The target is a DUF123 domain-containing protein from Halobacteria.

Target sequence: MAAPGSYILIVAVDQPTTIEVGALGDREFTAEGYAYVGSAFGPGGLSRVDRHRRVASGDHDTRHWHIDYLLSADSTRLASDETYPNEDIECALATAFADAGCKPVAAFGASDCDCNSHLWELDDLSLPKAVKTVSEGTD

Starting nanobody, numbered sequentially along the chain: QVQLQESGGGLVQAGGSLRLSCKASGITSNVLSETWYRQAPGKERELVALIFGSFLSETVDSVKGRFTISRDNVQNTVYLEMNNLKPEDTAVYYCNAVLASGLRAYWGQGTQVTVSS

Predicted starting complex, target first:
Amino acid sequence: MAAPGSYILIVAVDQPTTIEVGALGDREFTAEGYAYVGSAFGPGGLSRVDRHRRVASGDHDTRHWHIDYLLSADSTRLASDETYPNEDIECALATAFADAGCKPVAAFGASDCDCNSHLWELDDLSLPKAVKTVSEGTD
Amino acid sequence: QVQLQESGGGLVQAGGSLRLSCKASGITSNVLSETWYRQAPGKERELVALIFGSFLSETVDSVKGRFTISRDNVQNTVYLEMNNLKPEDTAVYYCNAVLASGLRAYWGQGTQVTVSS
């Protein structure tokens, strides 16, 4: 039985592409990479990351979440994943991305929590800015 | 309690190399990121290099190609390899770690690097 927790997926995009993301409709993905921030505090816990890997590899046919459509697209690949067992950092990390001025994919994955987006464009400056914001903190 | 201790600083001639270490103790949750900062006399502290998770390491443009950051998970130590050092690299170098638990940041005490011409 897998622990509950939070996770990050790094999705690489081989070339700019348009993907139909379920009910969101078509979305353009022009960045080279994206960070998806997720949580797995329901049944199954962090085994959800194993499901994400199967969707990305074509070993799982069901498309339920927005992330499923991104992971299964021909022009994308799951470059890495990172889990944080027993840590509930999904919205805190999303806030850090936003405070650093990183560009979100609007409404992506937002139905299950209070944060505005779960998918963020990565560029050379996105993660350094977010890390700097958290490292320097606010009192 | 989380503690970070830098070492490996010192005096070196321009063109030389140093390896800084940051050893962490008291870590009780996953580490989200590790960062090296530096502060020269009379200047603001600036970010130099970072590691985020297992998938990203970066250095700022002014040291790109000369500095490399890395992590040894067995020893709980982060390194900054500094090559082709220049007088403008003279500063106190600080390590910082952000833990996943609460996104809490911790700082080391700093290690002096002095590059003579």
């Amino acid at each position: 039985m897998a622990a509950p927790g939070s996770y990050i997926l790094i999705v690489a995009v081989d070339q700019p592409t348009t993907i139909e993301v379920g009910a969101l409709g078509d979305r353009e993905f022009t960045a080279e990479g994206y960070a998806y921030v997720g949580s797995a505090f329901g049944p199954g816990g962090l085994s959800r990351v194993d499901r994400h890997r199967r969707v990305a590899s074509g070993d799982h046919d069901t498309r339920h979440w927005h992330i499923d459509y991104l992971l299964s697209a021909d022009s994308t690949r799951l470059a890495s994943d990172e889990t944080y067992p027993n840590e509930d950092i999904e919205c805190a990390l999303a806030t850090a991305f936003a405070d650093a001025g990183c560009k979100p994919v609007a409404a992506f994955g937002a139905s299950d929590c209070d944060c505005n987006s779960h998918l963020w464009e990565l560029d050379d400056l996105s993660l350094p800015k977010a890390v700097k914001t958290v490292s320097e903190g606010t009192d | 309690q989380v503690q970070l201790q830098e070492s490996g600083g010192g005096l070196v001639q321009a063109g030389g190399s140093l390896r800084l270490s940051c050893k962490a103790s008291g870590i009780t949750s996953n580490v989200l990121s590790e960062t090296w900062y530096r502060q020269a006399p009379g200047k603001e502290r600036e970010l130099v290099a970072l590691i985020f998770g297992s998938f990203l390491s970066e250095t700022v443009d002014s040291v790109k190609g000369r500095f490399t950051i890395s992590r040894d998970n067995v020893q709980n130590t982060v390194y900054l390899e500094m090559n082709n050092l220049k007088p403008e690299d003279t500063a106190v170098y600080y390590c910082n770690a952000v833990l996943a638990s609460g996104l809490r940041a911790y700082w080391g005490q700093g290690t002096q690097v002095t590059v003579s011409s």

All structures and binding effects described here are computed predictions, not measurements.

Suppose N30S+T35F were present in CDR1. Would the nanobody be predicted to bind the target more poorly?

Result: No, it is predicted to bind better, and this mutant becomes the running best. T35 only grazes the target, whereas F35 rests against its helix residues V131, K132 and S135. S30 loosens the contact that N30 makes with target Y84. Binder Y37 trades packing for a hydrogen bond to target S135, and binder F55 reaches target D81. The aromatic ring plausibly fills space beside the helix, but neither swap is tested alone, so the credit cannot be assigned.

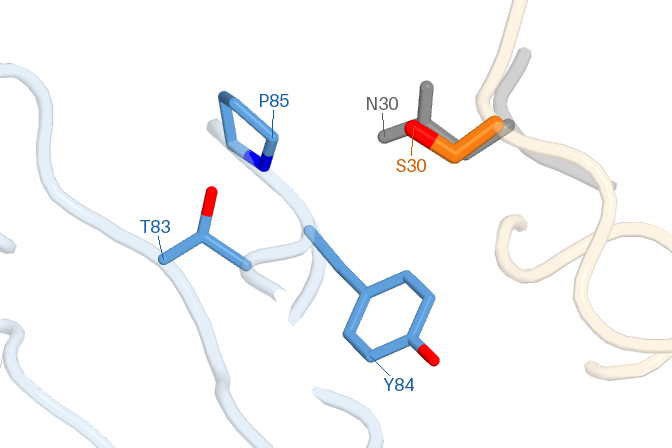
N30S, with the old side chain in gray, the new one in orange, and target T83, Y84 and P85 in blue. Dashes in these pictures mark polar contacts in a single prediction; the text follows the consensus of the predictions, so the two can differ.

Say we engineered L56P into CDR2. Gain, loss, or no real change in predicted binding?

Result: Loss. L56 lies against target P128, while proline finds no stable contact. Neighboring binder F55 also loses its packing with target I8, D81 and E82, suggesting that proline's constrained backbone shifts the loop.

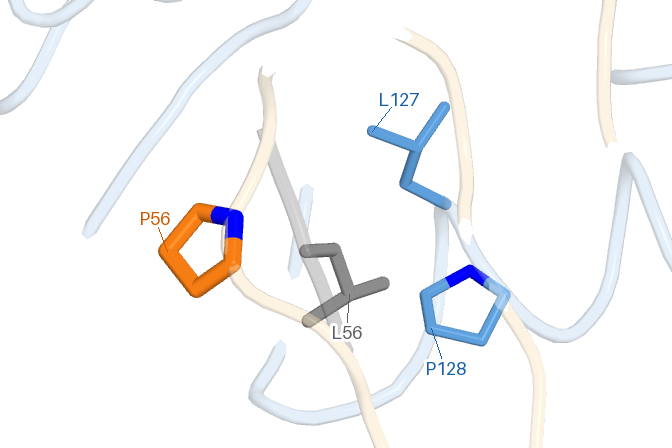
L56P beside target L127 and P128.

Is any binding benefit expected from L56G?

Result: Yes, a predicted benefit, and the swap joins the running best. Glycine also gives up target P128, and binder L103 loses target I89, so the contacts do not explain the gain. Unlike proline, however, glycine leaves the packing of binder F55 intact. Backbone freedom may matter more here than a side chain.

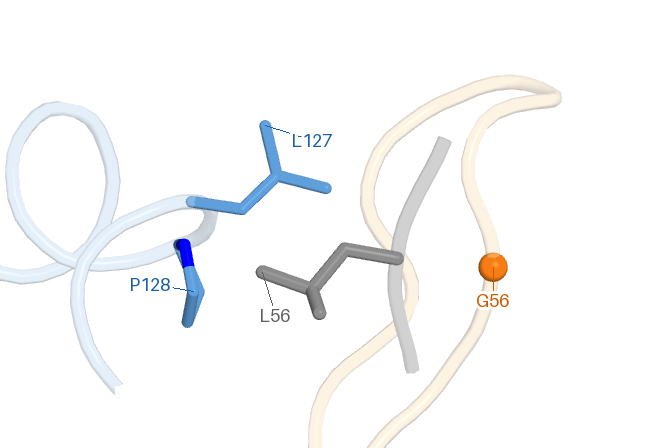
L56G beside target L127 and P128.

Suppose CDR1 carried L32A. Would the modelled nanobody become a poorer binder?

Result: Yes, a far poorer one by prediction. L32 leans on Y84 in a target strand, and with alanine no reliable binding pose emerges. A methyl group is probably too short to cover that aromatic ring.

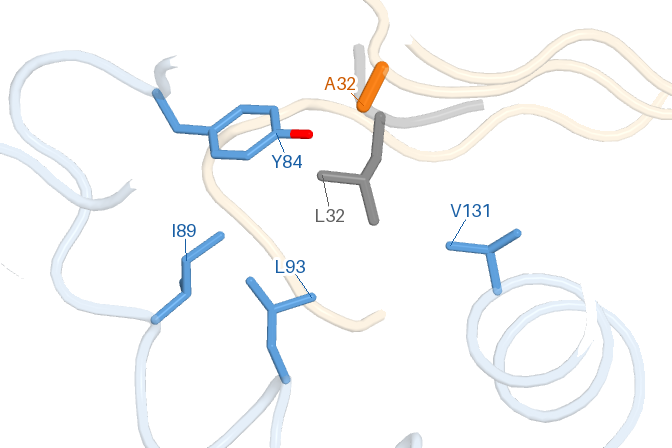
L32A laid onto the earlier design's pose, with target Y84, I89, L93 and V131.

Say we built S29G+A100D into CDR1 and CDR3. Gain, loss, or no real change in computed binding?

Result: A large loss. In the running best, S29 brushes target E87, and A100 sits against target Y84 and E87. The mutant cannot be placed with confidence. Aspartate may be repelled by the glutamate, although this pair alone cannot show which swap does the damage.

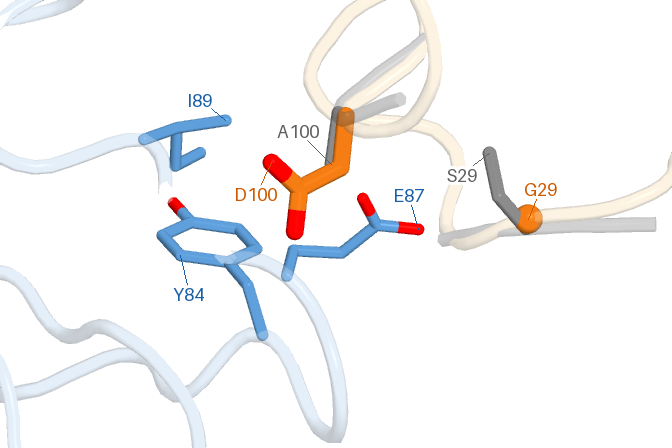
S29G+A100D laid onto the earlier design's pose, with target Y84, E87 and I89.

Any predicted binding benefit from G53R in CDR2?

Result: None. It is a severe liability in the model. G53 makes only glancing contact with target E82, and arginine leaves the pose uncertain. A salt bridge might look possible, but this spot in the loop may lack room for a long side chain.

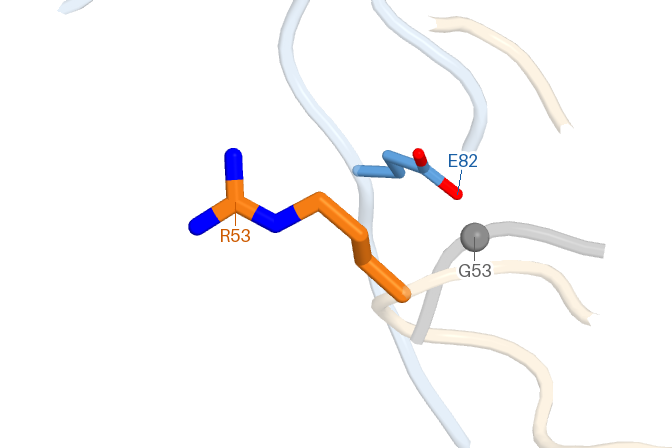
G53R near target E82.

Suppose G53Y were present instead. Would predicted binding be poorer?

Result: Yes, much poorer. The light touch on target E82 again gives way to a complex with no dependable pose. Since charged and aromatic replacements fare alike, the position probably needs glycine's small size or the backbone angles it allows.

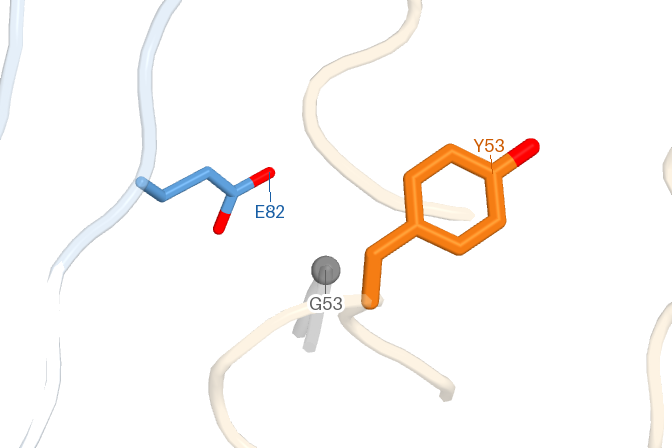
G53Y near target E82.

Say we engineered A100D into the binder by itself. Gain, loss, or no real change in predicted binding?

Result: A large loss. Alanine fits against target Y84 and E87, while aspartate yields no convincing pose. This swap is therefore harmful even without S29G, plausibly because it crowds a negative charge against the target's glutamate.

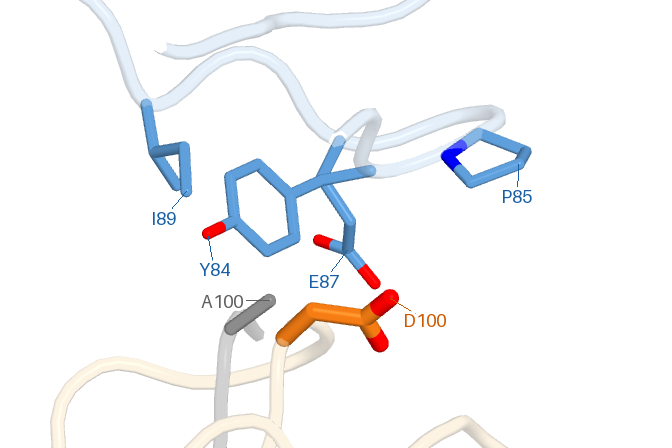
A100D laid onto the earlier design's pose, with target Y84, P85, E87 and I89.

Does S101P in CDR3 bring any modelled binding benefit?

Result: None. It is a major predicted liability. S101 only skims target E87, yet with proline the binder's position becomes unreliable. So faint a contact explains little. Proline may instead bend the loop that presents binder A100 and L103.

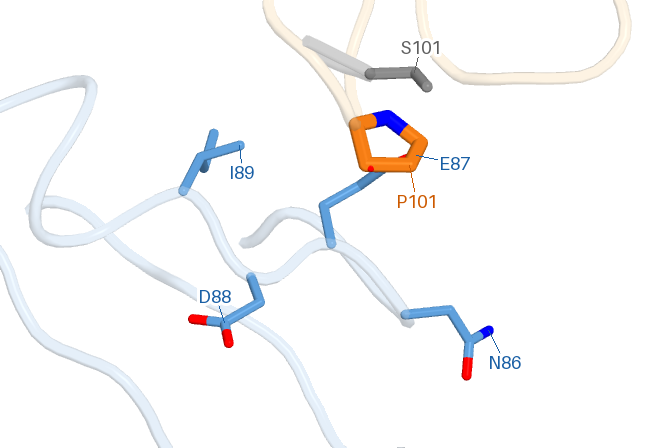
S101P laid onto the earlier design's pose, with target N86, E87, D88 and I89.

Suppose CDR1 carried L32V. Would the nanobody be expected to become a poorer binder?

Result: No, a better one is predicted, and L32V is carried forward. Valine keeps leucine's contact with target Y84, and binder L103 gains packing against target V134. Taken with L32A, this suggests that the position needs some hydrophobic bulk, and that compact, branched valine supplies enough while letting nearby residues settle.

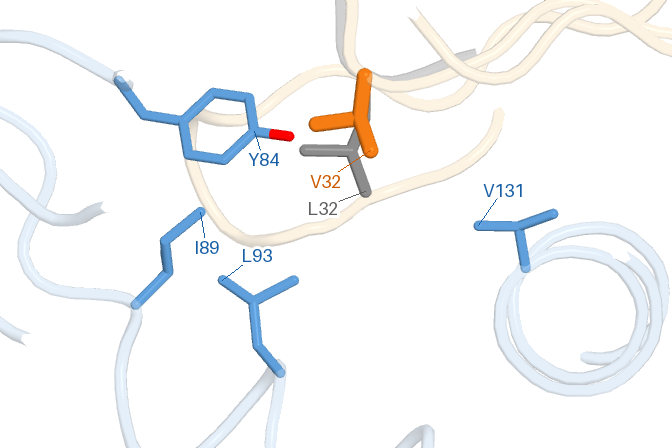
L32V with target Y84, I89, L93 and V131.

Say we put G102N into CDR3. Gain, loss, or no real change in modelled binding?

Result: Loss. G102 lightly touches target E87 and I89, and asparagine retains only the faint contact with I89. Its polar amide gains no hydrogen bond to the target and is probably a poor neighbor for that hydrophobic side chain.

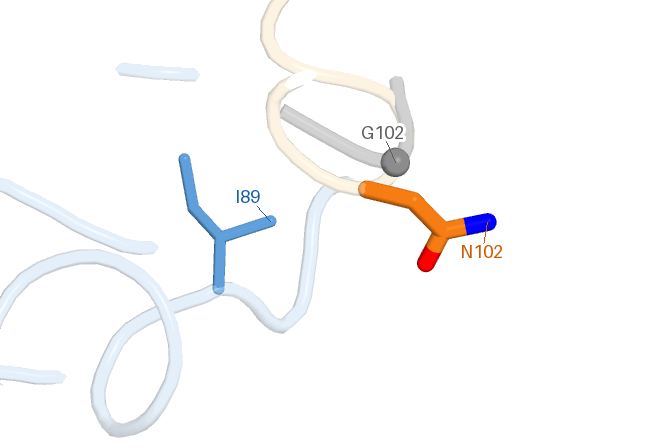
G102N near target I89.

Any computed binding benefit from E58F in CDR2?

Result: None. It is predicted to be a serious liability. E58 rests on P128 in the target's helix, and the mutant has no trustworthy pose. Aromatic rings often pack well with proline, so the contact gives no clear explanation, though a rigid ring may not fit where flexible glutamate does.

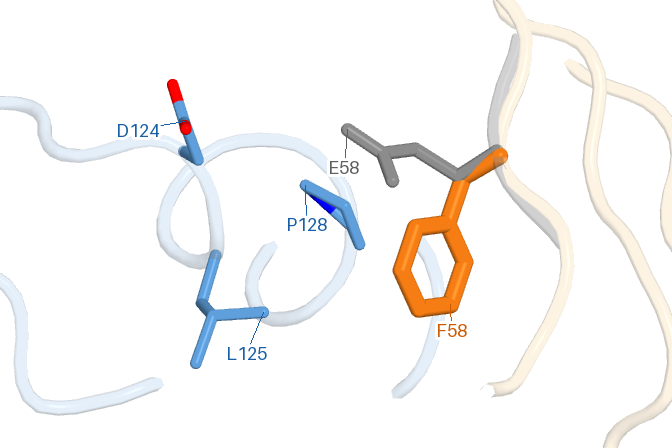
E58F laid onto the earlier design's pose, with target D124, L125 and P128.

Suppose V98I were present in CDR3. Would predicted binding be poorer?

Result: No, it improves, and this mutant becomes the running best. Isoleucine keeps valine's contacts with target V134 and S135 and extends to V131, while binder S29 now settles against target E87. The extra carbon appears to fill space along the helix's hydrophobic face while preserving valine's branched shape.

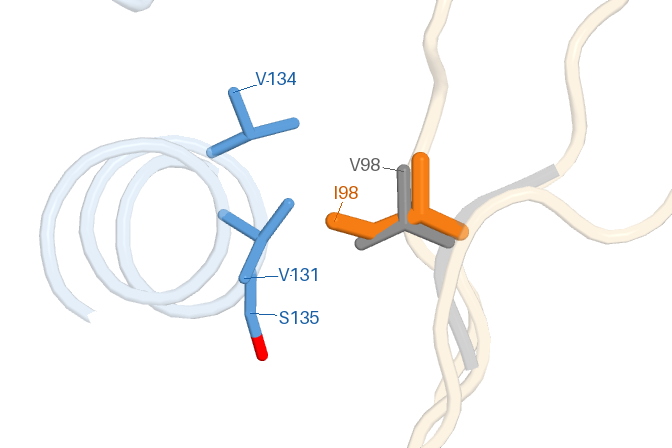
V98I with target V131, V134 and S135.

Say we engineered F55Q into CDR2. Gain, loss, or no real change in expected binding?

Result: A large loss. F55 nestles among target strand residues I8, I10, S80, D81 and E82 and helix residue L127. With glutamine, no reliable complex is found. A flexible, polar amide probably cannot replace a broad ring against the isoleucines and leucine.

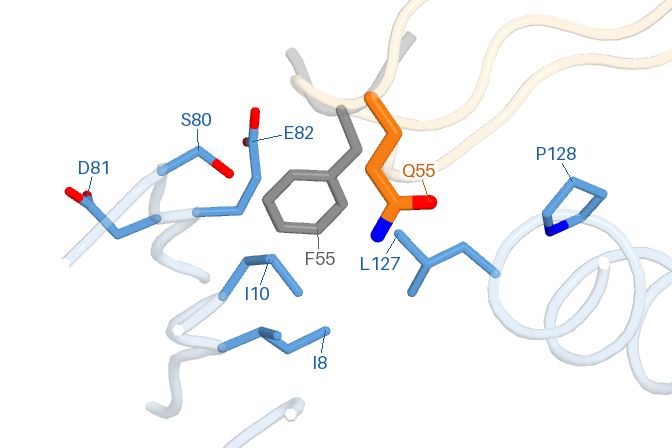
F55Q laid onto the earlier design's pose, with target I8, I10, E82 and L127 among the residues drawn.

Is any binding benefit predicted from I98S in CDR3?

Result: None. It carries a heavy predicted penalty. I98 covers target V131, V134 and S135, whereas serine leaves the pose in doubt. Together with V98I, this suggests that the helix favors nonpolar bulk that a small hydroxyl side chain cannot supply.

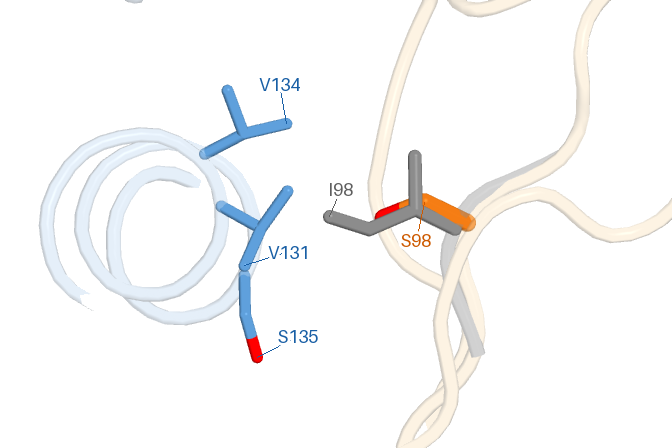
I98S laid onto the earlier design's pose, with target V131, V134 and S135.

Suppose CDR2 and CDR3 carried F52L+A100I. Would the modelled nanobody become a poorer binder?

Result: Yes, a far poorer one by prediction. F52 normally meets target I8, L127 and V131, and A100 meets target Y84 and E87. The mutant has no dependable placement. Leucine may underfill the ring's space, or isoleucine may overfill alanine's, but their effects cannot be separated.

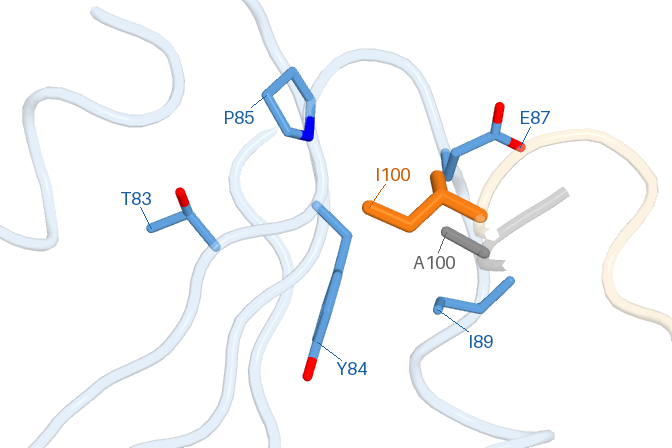
A100I laid onto the earlier design's pose, with target T83, Y84, P85, E87 and I89.

Say we built F55K into CDR2. Gain, loss, or no real change in computed binding?

Result: A large loss. Lysine removes the ring that spans from target I8 and I10 to L127, and no convincing pose remains. Target D81 and E82 offer opposite charges nearby, but as with glutamine, hydrophobic packing seems to be what this site needs.

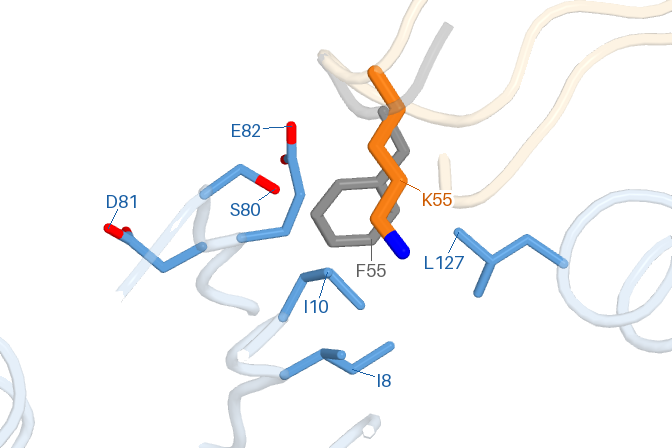
F55K laid onto the earlier design's pose, with target I8, I10, S80, D81, E82 and L127.

Any predicted binding benefit from A105E in CDR3?

Result: None. It is a large liability in the model. A105 tucks against target S135 and T138, while glutamate holds no lasting contact. Binder N96 loses its hydrogen bond to target S135, and binder S29 and Y37 lose their packing with target E87 and E136, respectively. The longer, charged side chain may push the binder away from the end of the helix.

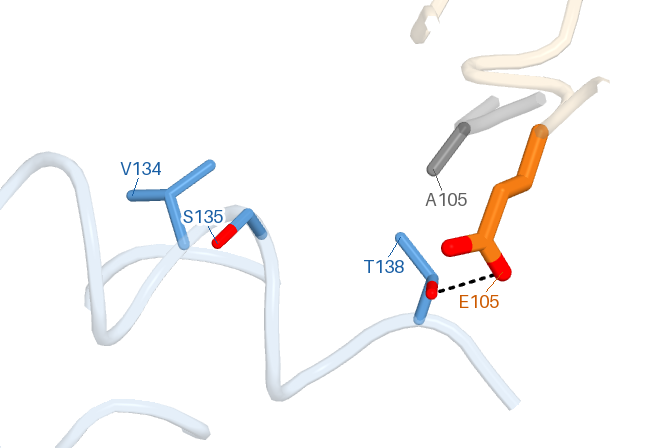
A105E with target V134, S135 and T138.

The best design overall carries N30S+L32V+T35F+L56G+V98I. It is predicted to bind far better than the starting nanobody, and its interface is modelled with confidence.

Final sequence: QVQLQESGGGLVQAGGSLRLSCKASGITSSVVSEFWYRQAPGKERELVALIFGSFGSETVDSVKGRFTISRDNVQNTVYLEMNNLKPEDTAVYYCNAILASGLRAYWGQGTQVTVSS

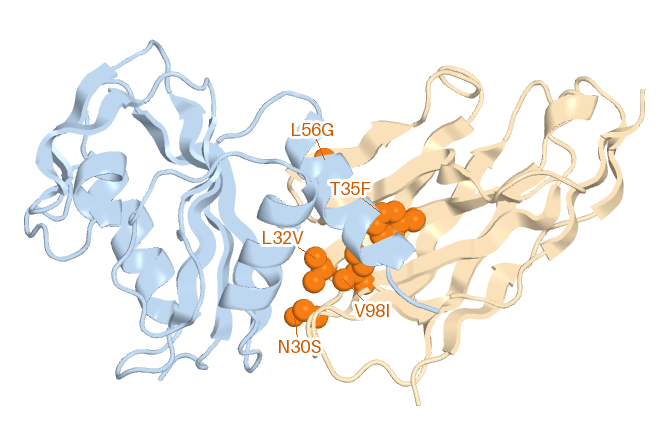
The final complex, with the target in pale blue, the binder in pale orange, and side chains that differ from the start as orange spheres.

The predictions favor a binder that covers the target's helical face from L127 to S135, and the strands beside it, with well-fitted hydrophobic side chains. Aromatic binder residues F52 and F55 occupy the patch around target I8 and L127, with F55 also reaching target I10. Binder I98 and F35 lie against target V131 and S135, although the evidence for F35 is shared with S30. At target Y84, a medium, branched residue at binder position 32 is preferred, with valine the best of those tried. Hydrogen bonds accompany this packing, from binder S54 to target E82 and from binder Y37 and N96 to target S135, though no swap tests those binder positions directly.

Around that core, the predictions favor small binder residues: glycine at 53, 56 and 102, and alanine at 100 and 105. They disfavor polar or charged replacements at 55, serine at 98, alanine at 32, proline at 56 or 101, phenylalanine at 58, bulk at 53, and acidic side chains at 100 or 105. Positive charges introduced at binder 53 or 55, near target E82, also fare badly, suggesting that this part of the target rewards a close fit more than an opposite charge.